Student: The target is a DUF5615 family PIN-like protein from Thermomicrobium sp.

Target sequence: MQRTAGSPHVLAFLRDESAPKPLADWLERRGHRVVSLTELLPPGSPDDAVVAVAAREALIVLTCDQHFRDRQRHQHVAFLVLDIRPPQELIAIMERVVELIEAHSSWCQRNDHPFRATLTRNKYTVCR

Starting nanobody, numbered sequentially along the chain: EVQLVESGGGLVQAGGSLRLSCVASGISLSGNGGAWYRQPPGNERDWVATILGKIIVYADSVKGRFTVSRDNAKNTLYLQMNSLEPEDTATYYCWDSKANIWGQGTLVTVSS

Predicted complex (target, then binder):
Amino acid sequence: MQRTAGSPHVLAFLRDESAPKPLADWLERRGHRVVSLTELLPPGSPDDAVVAVAAREALIVLTCDQHFRDRQRHQHVAFLVLDIRPPQELIAIMERVVELIEAHSSWCQRNDHPFRATLTRNKYTVCR
Amino acid sequence: EVQLVESGGGLVQAGGSLRLSCVASGISLSGNGGAWYRQPPGNERDWVATILGKIIVYADSVKGRFTVSRDNAKNTLYLQMNSLEPEDTATYYCWDSKANIWGQGTLVTVSS
Repeated sequence: MQRTAGSPHVLAFLRDESAPKPLADWLERRGHRVVSLTELLPPGSPDDAVVAVAAREALIVLTCDQHFRDRQRHQHVAFLVLDIRPPQELIAIMERVVELIEAHSSWCQRNDHPFRATLTRNKYTVCR
Repeated sequence: EVQLVESGGGLVQAGGSLRLSCVASGISLSGNGGAWYRQPPGNERDWVATILGKIIVYADSVKGRFTVSRDNAKNTLYLQMNSLEPEDTATYYCWDSKANIWGQGTLVTVSS
């Protein structure tokens, strides 16, 4: 069956409150799925709960919280860690790299490899 | 007024079972995220389980022993606790995502 040219891979995110809602809305308009953490867990929930939800539902944790960079020891959980930026700046950065993210996530799924990446001002870094 | 009321706690021997209920009034639980937390004596509140639609997730310490469920017709969130251990001794709280509120808690004591 032919895949549609405009939709090679749908991303699924778990957005915490640090990741801005306008970015989540932009991702949804592009056809990706975004689940808000506040729908699942009370504010201030421990990292273990966040990680368990993300792992169970194969969601990429979308966060500006930098401690997930330093403490990303959860081998089966996907992360996309963002710099703290105005939402429009994050959207502009995301527009430039979202197709790379989609392709990388698709590769990770086909190879049973956890997705890990960071996105800074002008740099998308894949973490193995 | 919006309120969550937990019940079903009590004293039980290790290996036993309890079913906790969380009845909501003033708000419908249908479609909302729900969670159970517990606070062991002298400790901070720990996450136990979460339910949102088909999403059901458990803390590692309770997986396989506890089951969360919801009955929308009774506007009630449940926590079935089996194979209880003394380490499960805690006050158990439910939480609703829409209202962002907690219940008052129900005490579970598991004796050895």

Tutor: All structures and binding outcomes here are computer predictions rather than measurements.

Student: The first round is L52I, in CDR2, where the binder's Leu52 rests against target Leu40. Does it leave binding unchanged?

Tutor: No, predicted binding drops sharply, and no reliable bound arrangement emerges. Isoleucine is just as hydrophobic but branches closer to the backbone, so shape may be the problem.

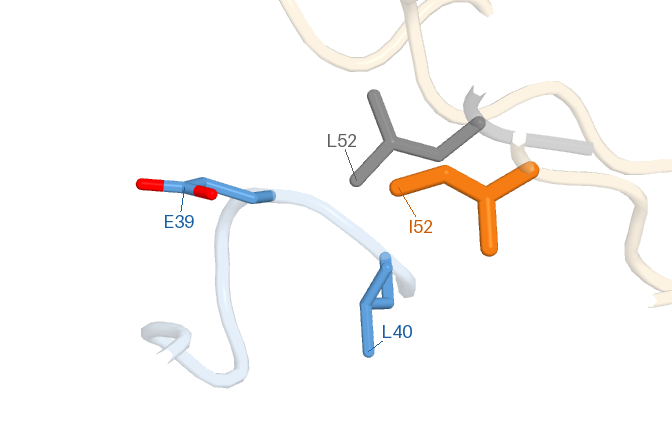
L52I is shown near target Glu39 and Leu40, with the old side chain gray, the new one orange and target residues blue. The close-ups each come from a single predicted structure, whose polar contacts are dashed; a bond that most other predictions lack is treated as absent in the text.

Student: The binder's Ile55, also in CDR2, touches target Leu40 and Glu57. Does I55T reduce the hold?

Tutor: Yes, the predicted hold is reduced, and the binder's placement becomes uncertain. Threonine may offer Leu40 too little nonpolar surface in this setting.

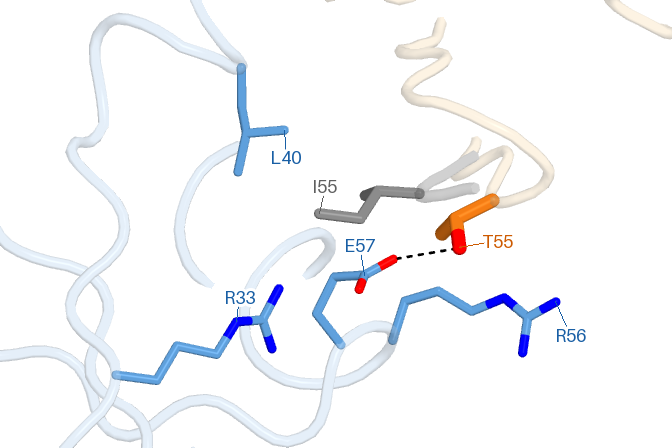
I55T is shown with target Leu40, Arg56 and Glu57.

Student: The binder's Gly33 in CDR1 grazes target Glu39, and Ile56 grazes target Arg56. Its Thr50 lies against target Leu40 and hydrogen-bonds to that residue's backbone. Would you expect G33K+T50K+I56V to loosen the hold?

Tutor: Yes, it is predicted to loosen greatly, with no dependable complex. A long, charged lysine may not fit where Thr50 sits, though the three mutations cannot be separated.

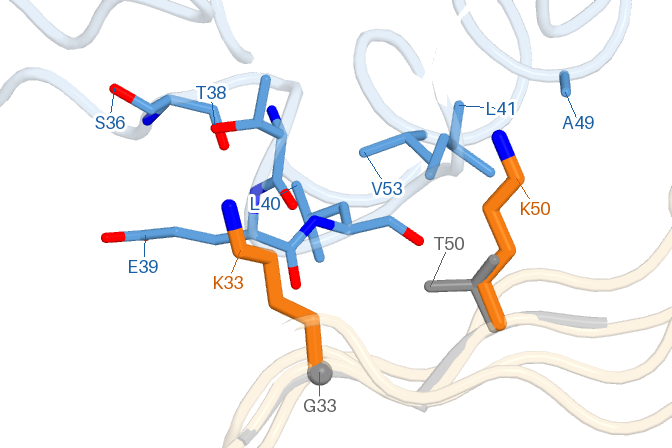
T50K and G33K are shown with target Glu39, Leu40 and Leu41.

Student: In CDR3, the binder's Ser97 sits against target Glu39. Does binding get worse or better with S97N?

Tutor: Much worse, most likely, and the model cannot settle on a placement. Both residues are polar, so asparagine's larger amide may simply need more room.

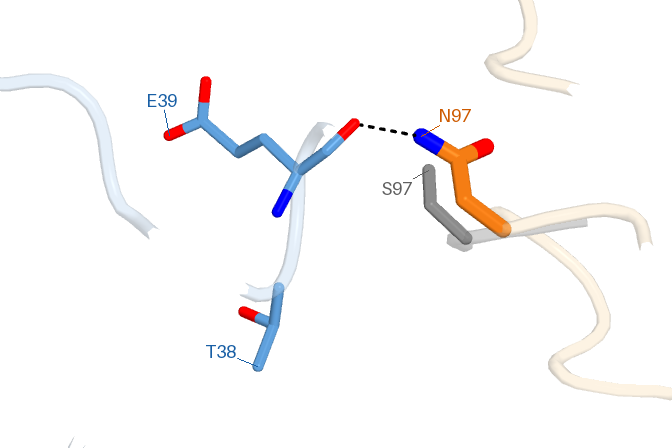
S97N is shown beside target Thr38 and Glu39.

Student: The binder's Val57 in CDR2 meets Ala52, Val53 and Arg56 on a target helix. How would V57L change engagement?

Tutor: It weakens predicted engagement and leaves the docking in doubt. Leucine reaches farther than valine and may hold the binder off the helix.

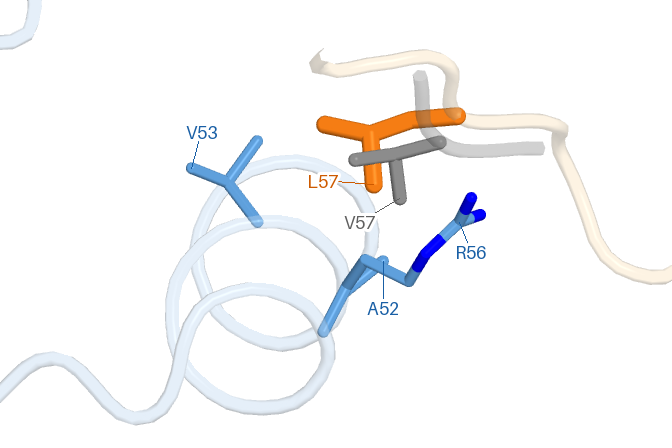
V57L is shown with target Ala52, Val53 and Arg56.

Student: Next is G33D+L52F+I55V+W95Y. The binder's Gly33 skims target Glu39, Leu52 and Ile55 share target Leu40, and Trp95 in CDR3 covers target Leu40, Leu41 and Pro42. Tell me plainly whether this helps or harms binding.

Tutor: It harms predicted binding badly, leaving no trustworthy arrangement. Aspartate could repel Glu39, and tyrosine offers a smaller ring than tryptophan, but any of the four could be responsible.

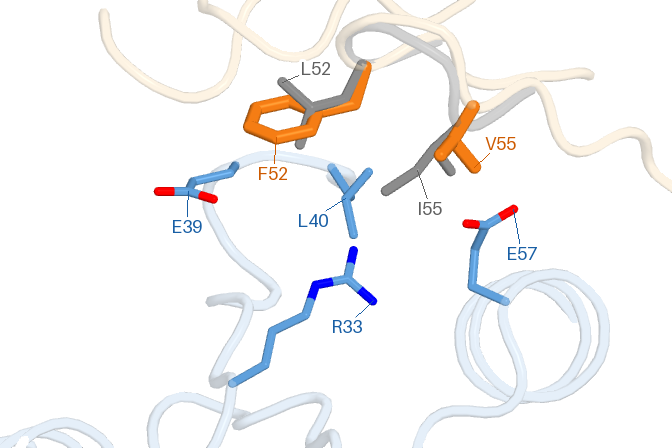
L52F and I55V are shown with target Glu39, Leu40 and Glu57.

Student: L52S+I55W+I56V+V57T alters the CDR2 residues that touch target Leu40 and the helix from Ala52 to Glu57. Does it leave binding unchanged?

Tutor: No, computed binding goes down, with no clear docking. Serine and threonine reduce hydrophobic character while tryptophan adds bulk, and I cannot tell which matters.

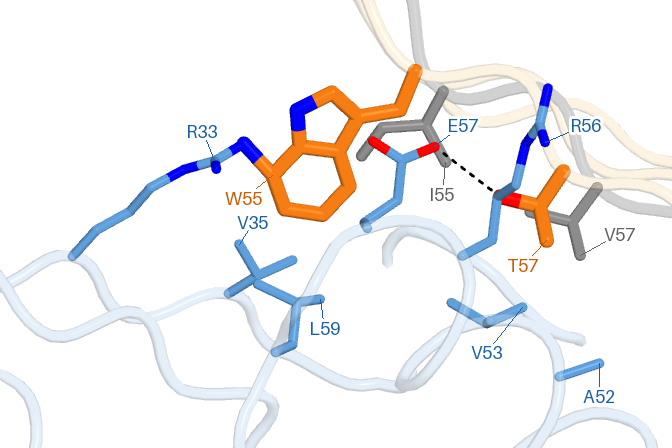
I55W and V57T are shown with target Ala52, Val53, Arg56 and Glu57.

Student: The binder's Leu52 touches target Leu40, Ile55 touches target Leu40 and Glu57, and Asn100 in CDR3 touches target Pro43. Does L52T+I55G+N100E reduce the hold?

Tutor: No, the predicted hold becomes much firmer, and this is now the best design so far. The binder's Thr52 lies against target Val53 and Glu57 and hydrogen-bonds to Glu57. Gly55 only grazes target Arg56, and Glu100 only grazes target Thr38.

Other contacts shift too. The binder's Thr50 gives up target Leu40, hydrogen bond included, for Leu41 and Val53, while framework Trp47 trades target Leu41 for Asp48. Trimming CDR2 may let it settle against the helix, where a hydroxyl suits the glutamate, but no single mutation can take the credit.

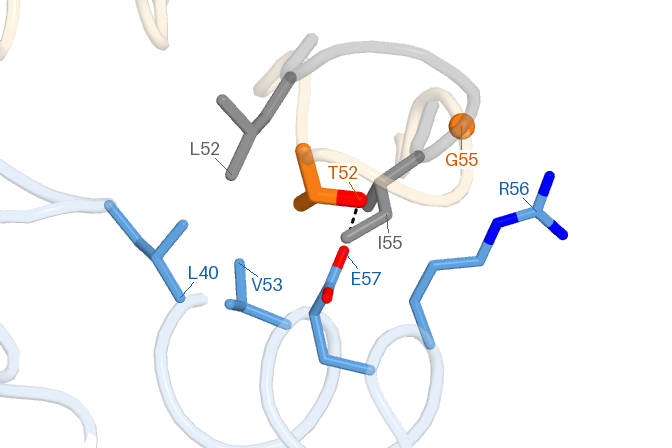
L52T and I55G are shown with target Leu40, Val53, Arg56 and Glu57.

Student: In that design, the binder's Gly55 skims target Arg56, Val57 meets the helix, and Trp95 covers target Leu40 through Pro42. Would you expect G55Y+V57M+W95V to loosen the hold?

Tutor: Yes, it loosens greatly in the prediction, and no convincing complex forms. Added bulk could crowd the helix, and valine probably cannot replace tryptophan's broad surface.

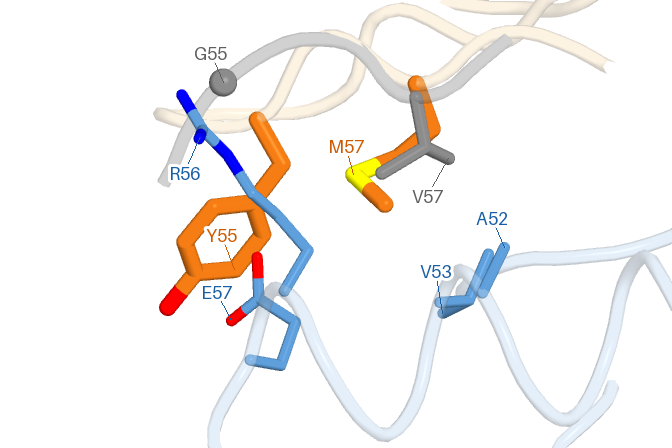
V57M and G55Y are shown with target Ala52, Val53, Arg56 and Glu57.

Student: The binder's Asn32 in CDR1 has no consistent target contact. Does binding get worse or better with N32K?

Tutor: Better, most likely, so it joins the best design so far. Lys32 forms a salt bridge with target Glu39 and lies against target Leu40. Lysine seems suited to both jobs, with a positive tip for the acid and a hydrocarbon stem for the leucine.

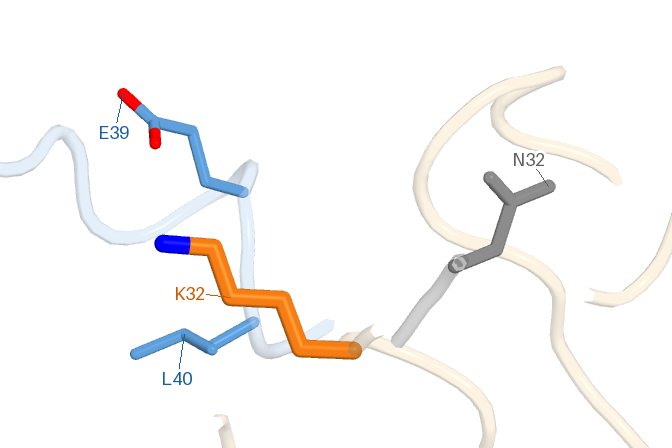
N32K is shown with target Glu39 and Leu40.

Student: The binder's Gly33 now grazes target Glu39 and Leu40, and Gly55 grazes target Arg56. Its Ser97 touches Glu39 and hydrogen-bonds to that residue's backbone. How would G33P+G55P+S97D change engagement?

Tutor: It severely weakens predicted engagement, and the placement is unresolved. Prolines may forbid backbone shapes the glycines allow, and aspartate would bring negative charge beside Glu39.

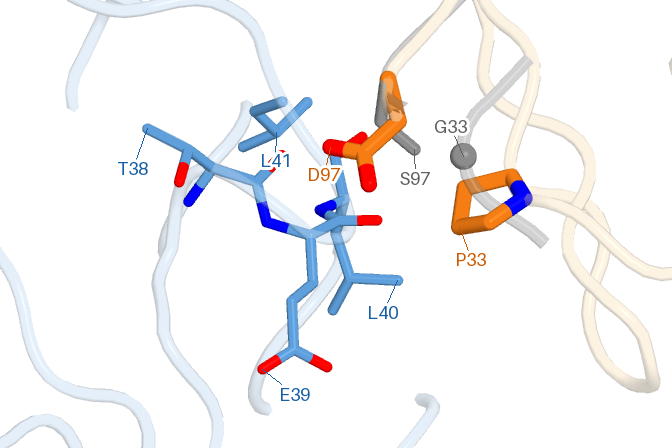
S97D and G33P are shown with target Thr38, Glu39 and Leu40.

Student: Consider G33T+T50V+T52I+S97Y. The binder's Gly33 and Ser97 adjoin target Glu39, Thr50 touches target Leu41 and Val53, and Thr52 touches target Val53 and Arg56 while hydrogen-bonding to Glu57. Does this help or harm binding?

Tutor: It does great harm in the model, with no reliable docking. Isoleucine lacks the hydroxyl that bonds to Glu57, and tyrosine may be too large at position 97, though neither is tested alone.

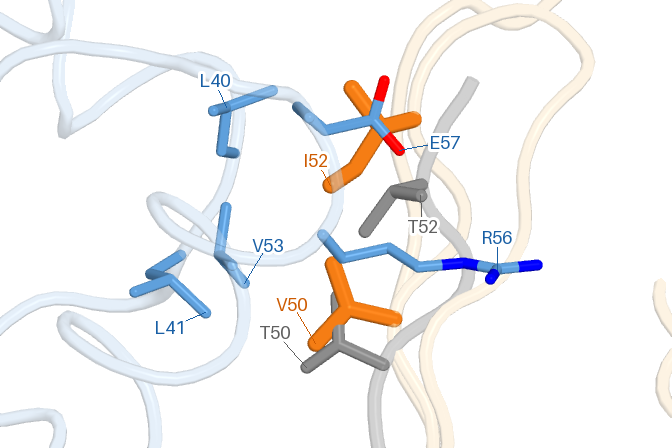
T52I and T50V are shown with target Leu41, Val53 and Glu57.

Student: The binder's Lys32 pairs with target Glu39, Thr52 bonds to target Glu57, and Gly55 skims target Arg56. Does K32N+T52Y+G55I leave binding unchanged?

Tutor: No, predicted binding falls steeply, and the arrangement is uncertain. Asparagine cannot make the salt bridge, and two bulky residues may stop CDR2 from approaching the helix.

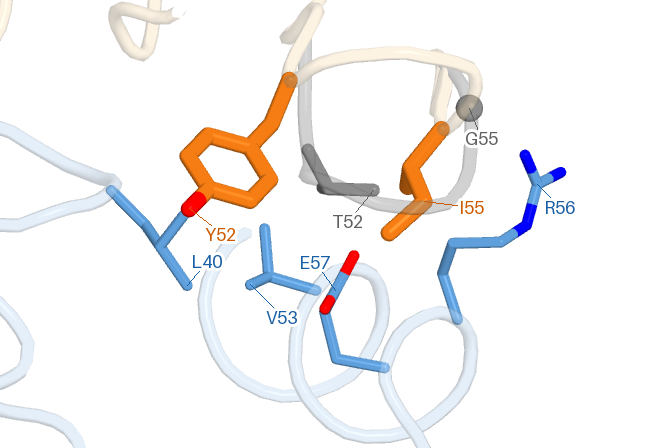
T52Y and G55I are shown with target Val53, Arg56 and Glu57.

Student: The binder's Lys54 touches target Arg56 and Glu57, with a backbone hydrogen bond to Glu57, which Thr52 also binds. Gly33 grazes target Glu39 and Leu40, and Glu100 grazes target Thr38. Does G33F+T52Y+K54R+E100H reduce the hold?

Tutor: Yes, the computed hold is greatly reduced, without a credible complex. Aromatic rings at positions 33 and 52 may be too big, and that leaves the other two mutations hard to judge.

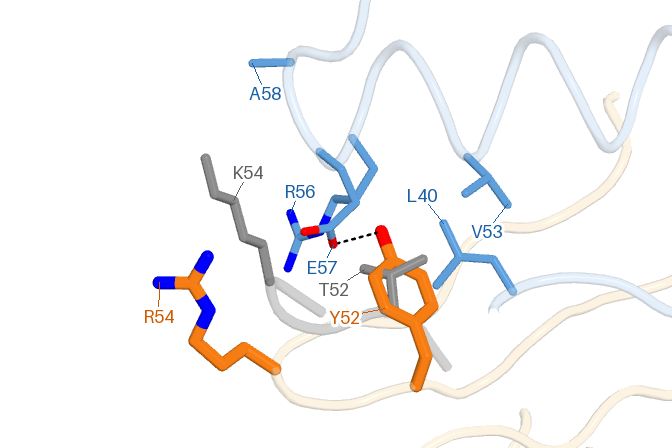
T52Y and K54R are shown with target Val53, Arg56 and Glu57.

Student: The binder's Gly53 hydrogen-bonds through its backbone to target Glu57, while Ser28, Gly34 and Ala99 have no lasting target contact. Would you expect S28K+G34Q+G53S+A99G to loosen the hold?

Tutor: No, it is predicted to tighten it, and all four enter the best design so far. Ser53 keeps the backbone bond and adds a side-chain hydrogen bond to Glu57, although the binder's Lys54 loses its backbone bond to that glutamate. The serine hydroxyl is a plausible cause. The other three still make no steady contact, but could act indirectly.

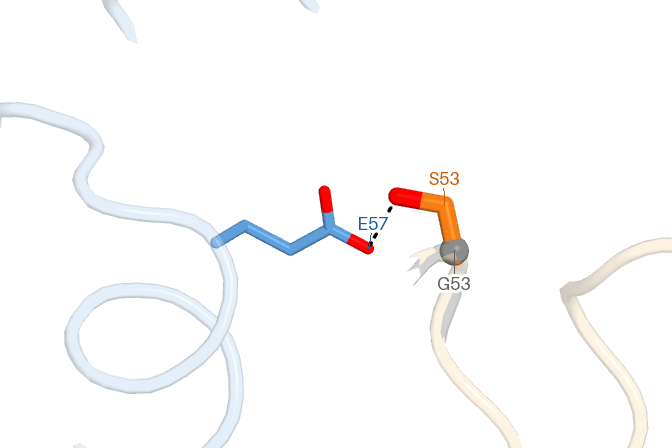
G53S is shown with target Glu57.

Student: The binder's Lys32 engages target Glu39 and Leu40, while Gln34, Gly99 and Glu100 now have no steady target contact. Does binding get worse or better with K32N+Q34N+G99A+E100N?

Tutor: Worse, most likely. Asn32 loses both contacts, and the binder's Thr52 leaves target Arg56. Lys54 regains its backbone bond to target Glu57, and Asn100 grazes target Pro43. The missing salt bridge is the likeliest cause, consistent with the gain from N32K alone.

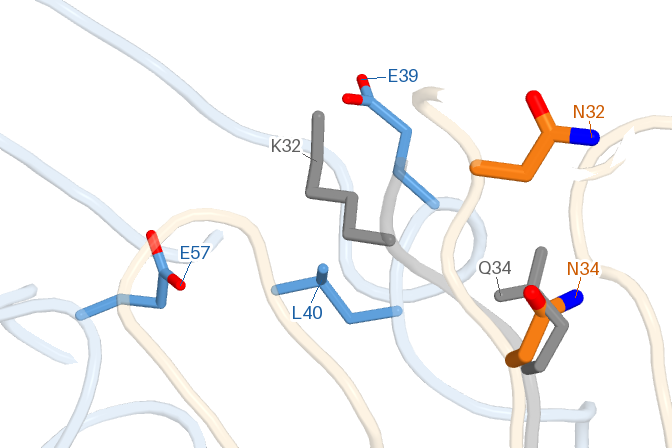
K32N and Q34N are shown with target Glu39, Leu40 and Glu57.

Student: The binder's Ser97 still touches target Glu39 and bonds to its backbone. How would S97Q change engagement?

Tutor: It greatly weakens predicted engagement. Gln97 still touches Glu39, but the hydrogen bond is gone. As with asparagine, a larger polar residue seems a poor substitute for serine's short hydroxyl.

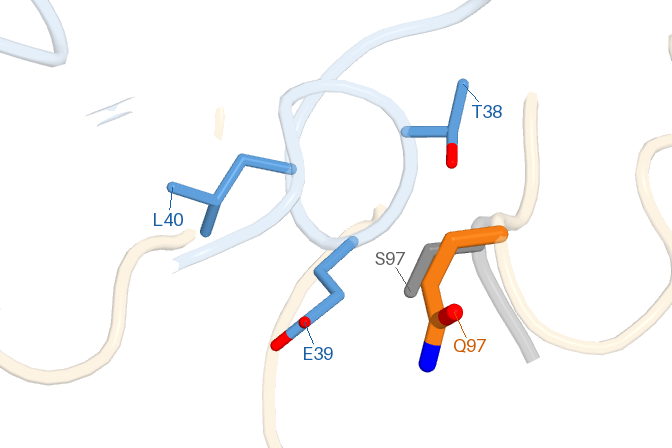
S97Q is shown with target Thr38, Glu39 and Leu40.

Student: Which design is best overall?

Tutor: The one carrying S28K+N32K+G34Q+L52T+G53S+I55G+A99G+N100E. It is predicted to bind far better than the starting design, with a confidently modelled interface.

Final sequence: EVQLVESGGGLVQAGGSLRLSCVASGIKLSGKGQAWYRQPPGNERDWVATITSKGIVYADSVKGRFTVSRDNAKNTLYLQMNSLEPEDTATYYCWDSKGEIWGQGTLVTVSS

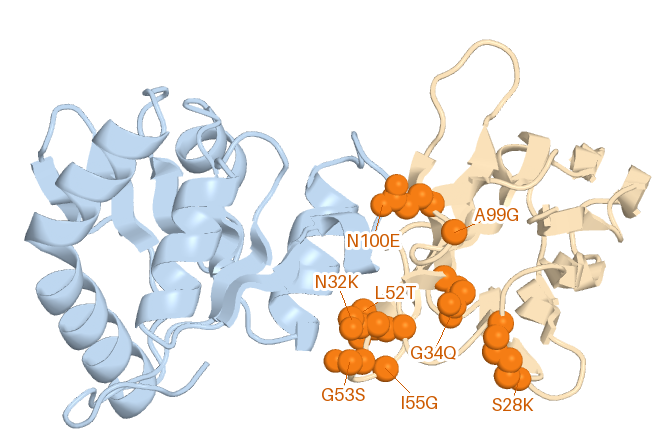
The whole final complex is shown with the target pale blue, the binder pale orange and side chains that differ from the start as orange spheres.

Student: What does this target want from a binder?

Tutor: At target Glu39 and Leu40, the predictions favor the binder's Lys32 for charge pairing and packing, and a small Ser97 for bonding to the backbone. Along the target helix, they favor a compact CDR2: Thr52 and Ser53 offer hydroxyls to Glu57, Gly55 adds no bulk, Thr50 meets Val53, and Val57 fits against Ala52 and Arg56. The backbones of the binder's Lys54 and Ile56 also bond to target Arg56.

Aromatic residues supply the broad surfaces. The binder's Trp95 covers target Leu40 through Pro42, Tyr37 and Trp102 also meet Pro42, and Trp47 lies over target Pro46, Asp48, Ala49 and Ala52. Tyr37 adds a hydrogen bond to target Ser45. Of these four, only Trp95 is ever varied.

The predictions argue against enlarging the binder's Ser97 or Val57, or giving up Lys32. Bulk at positions 52 and 55, and replacing Gly33 or Trp95, also look unfavorable, though that evidence comes from combined mutations.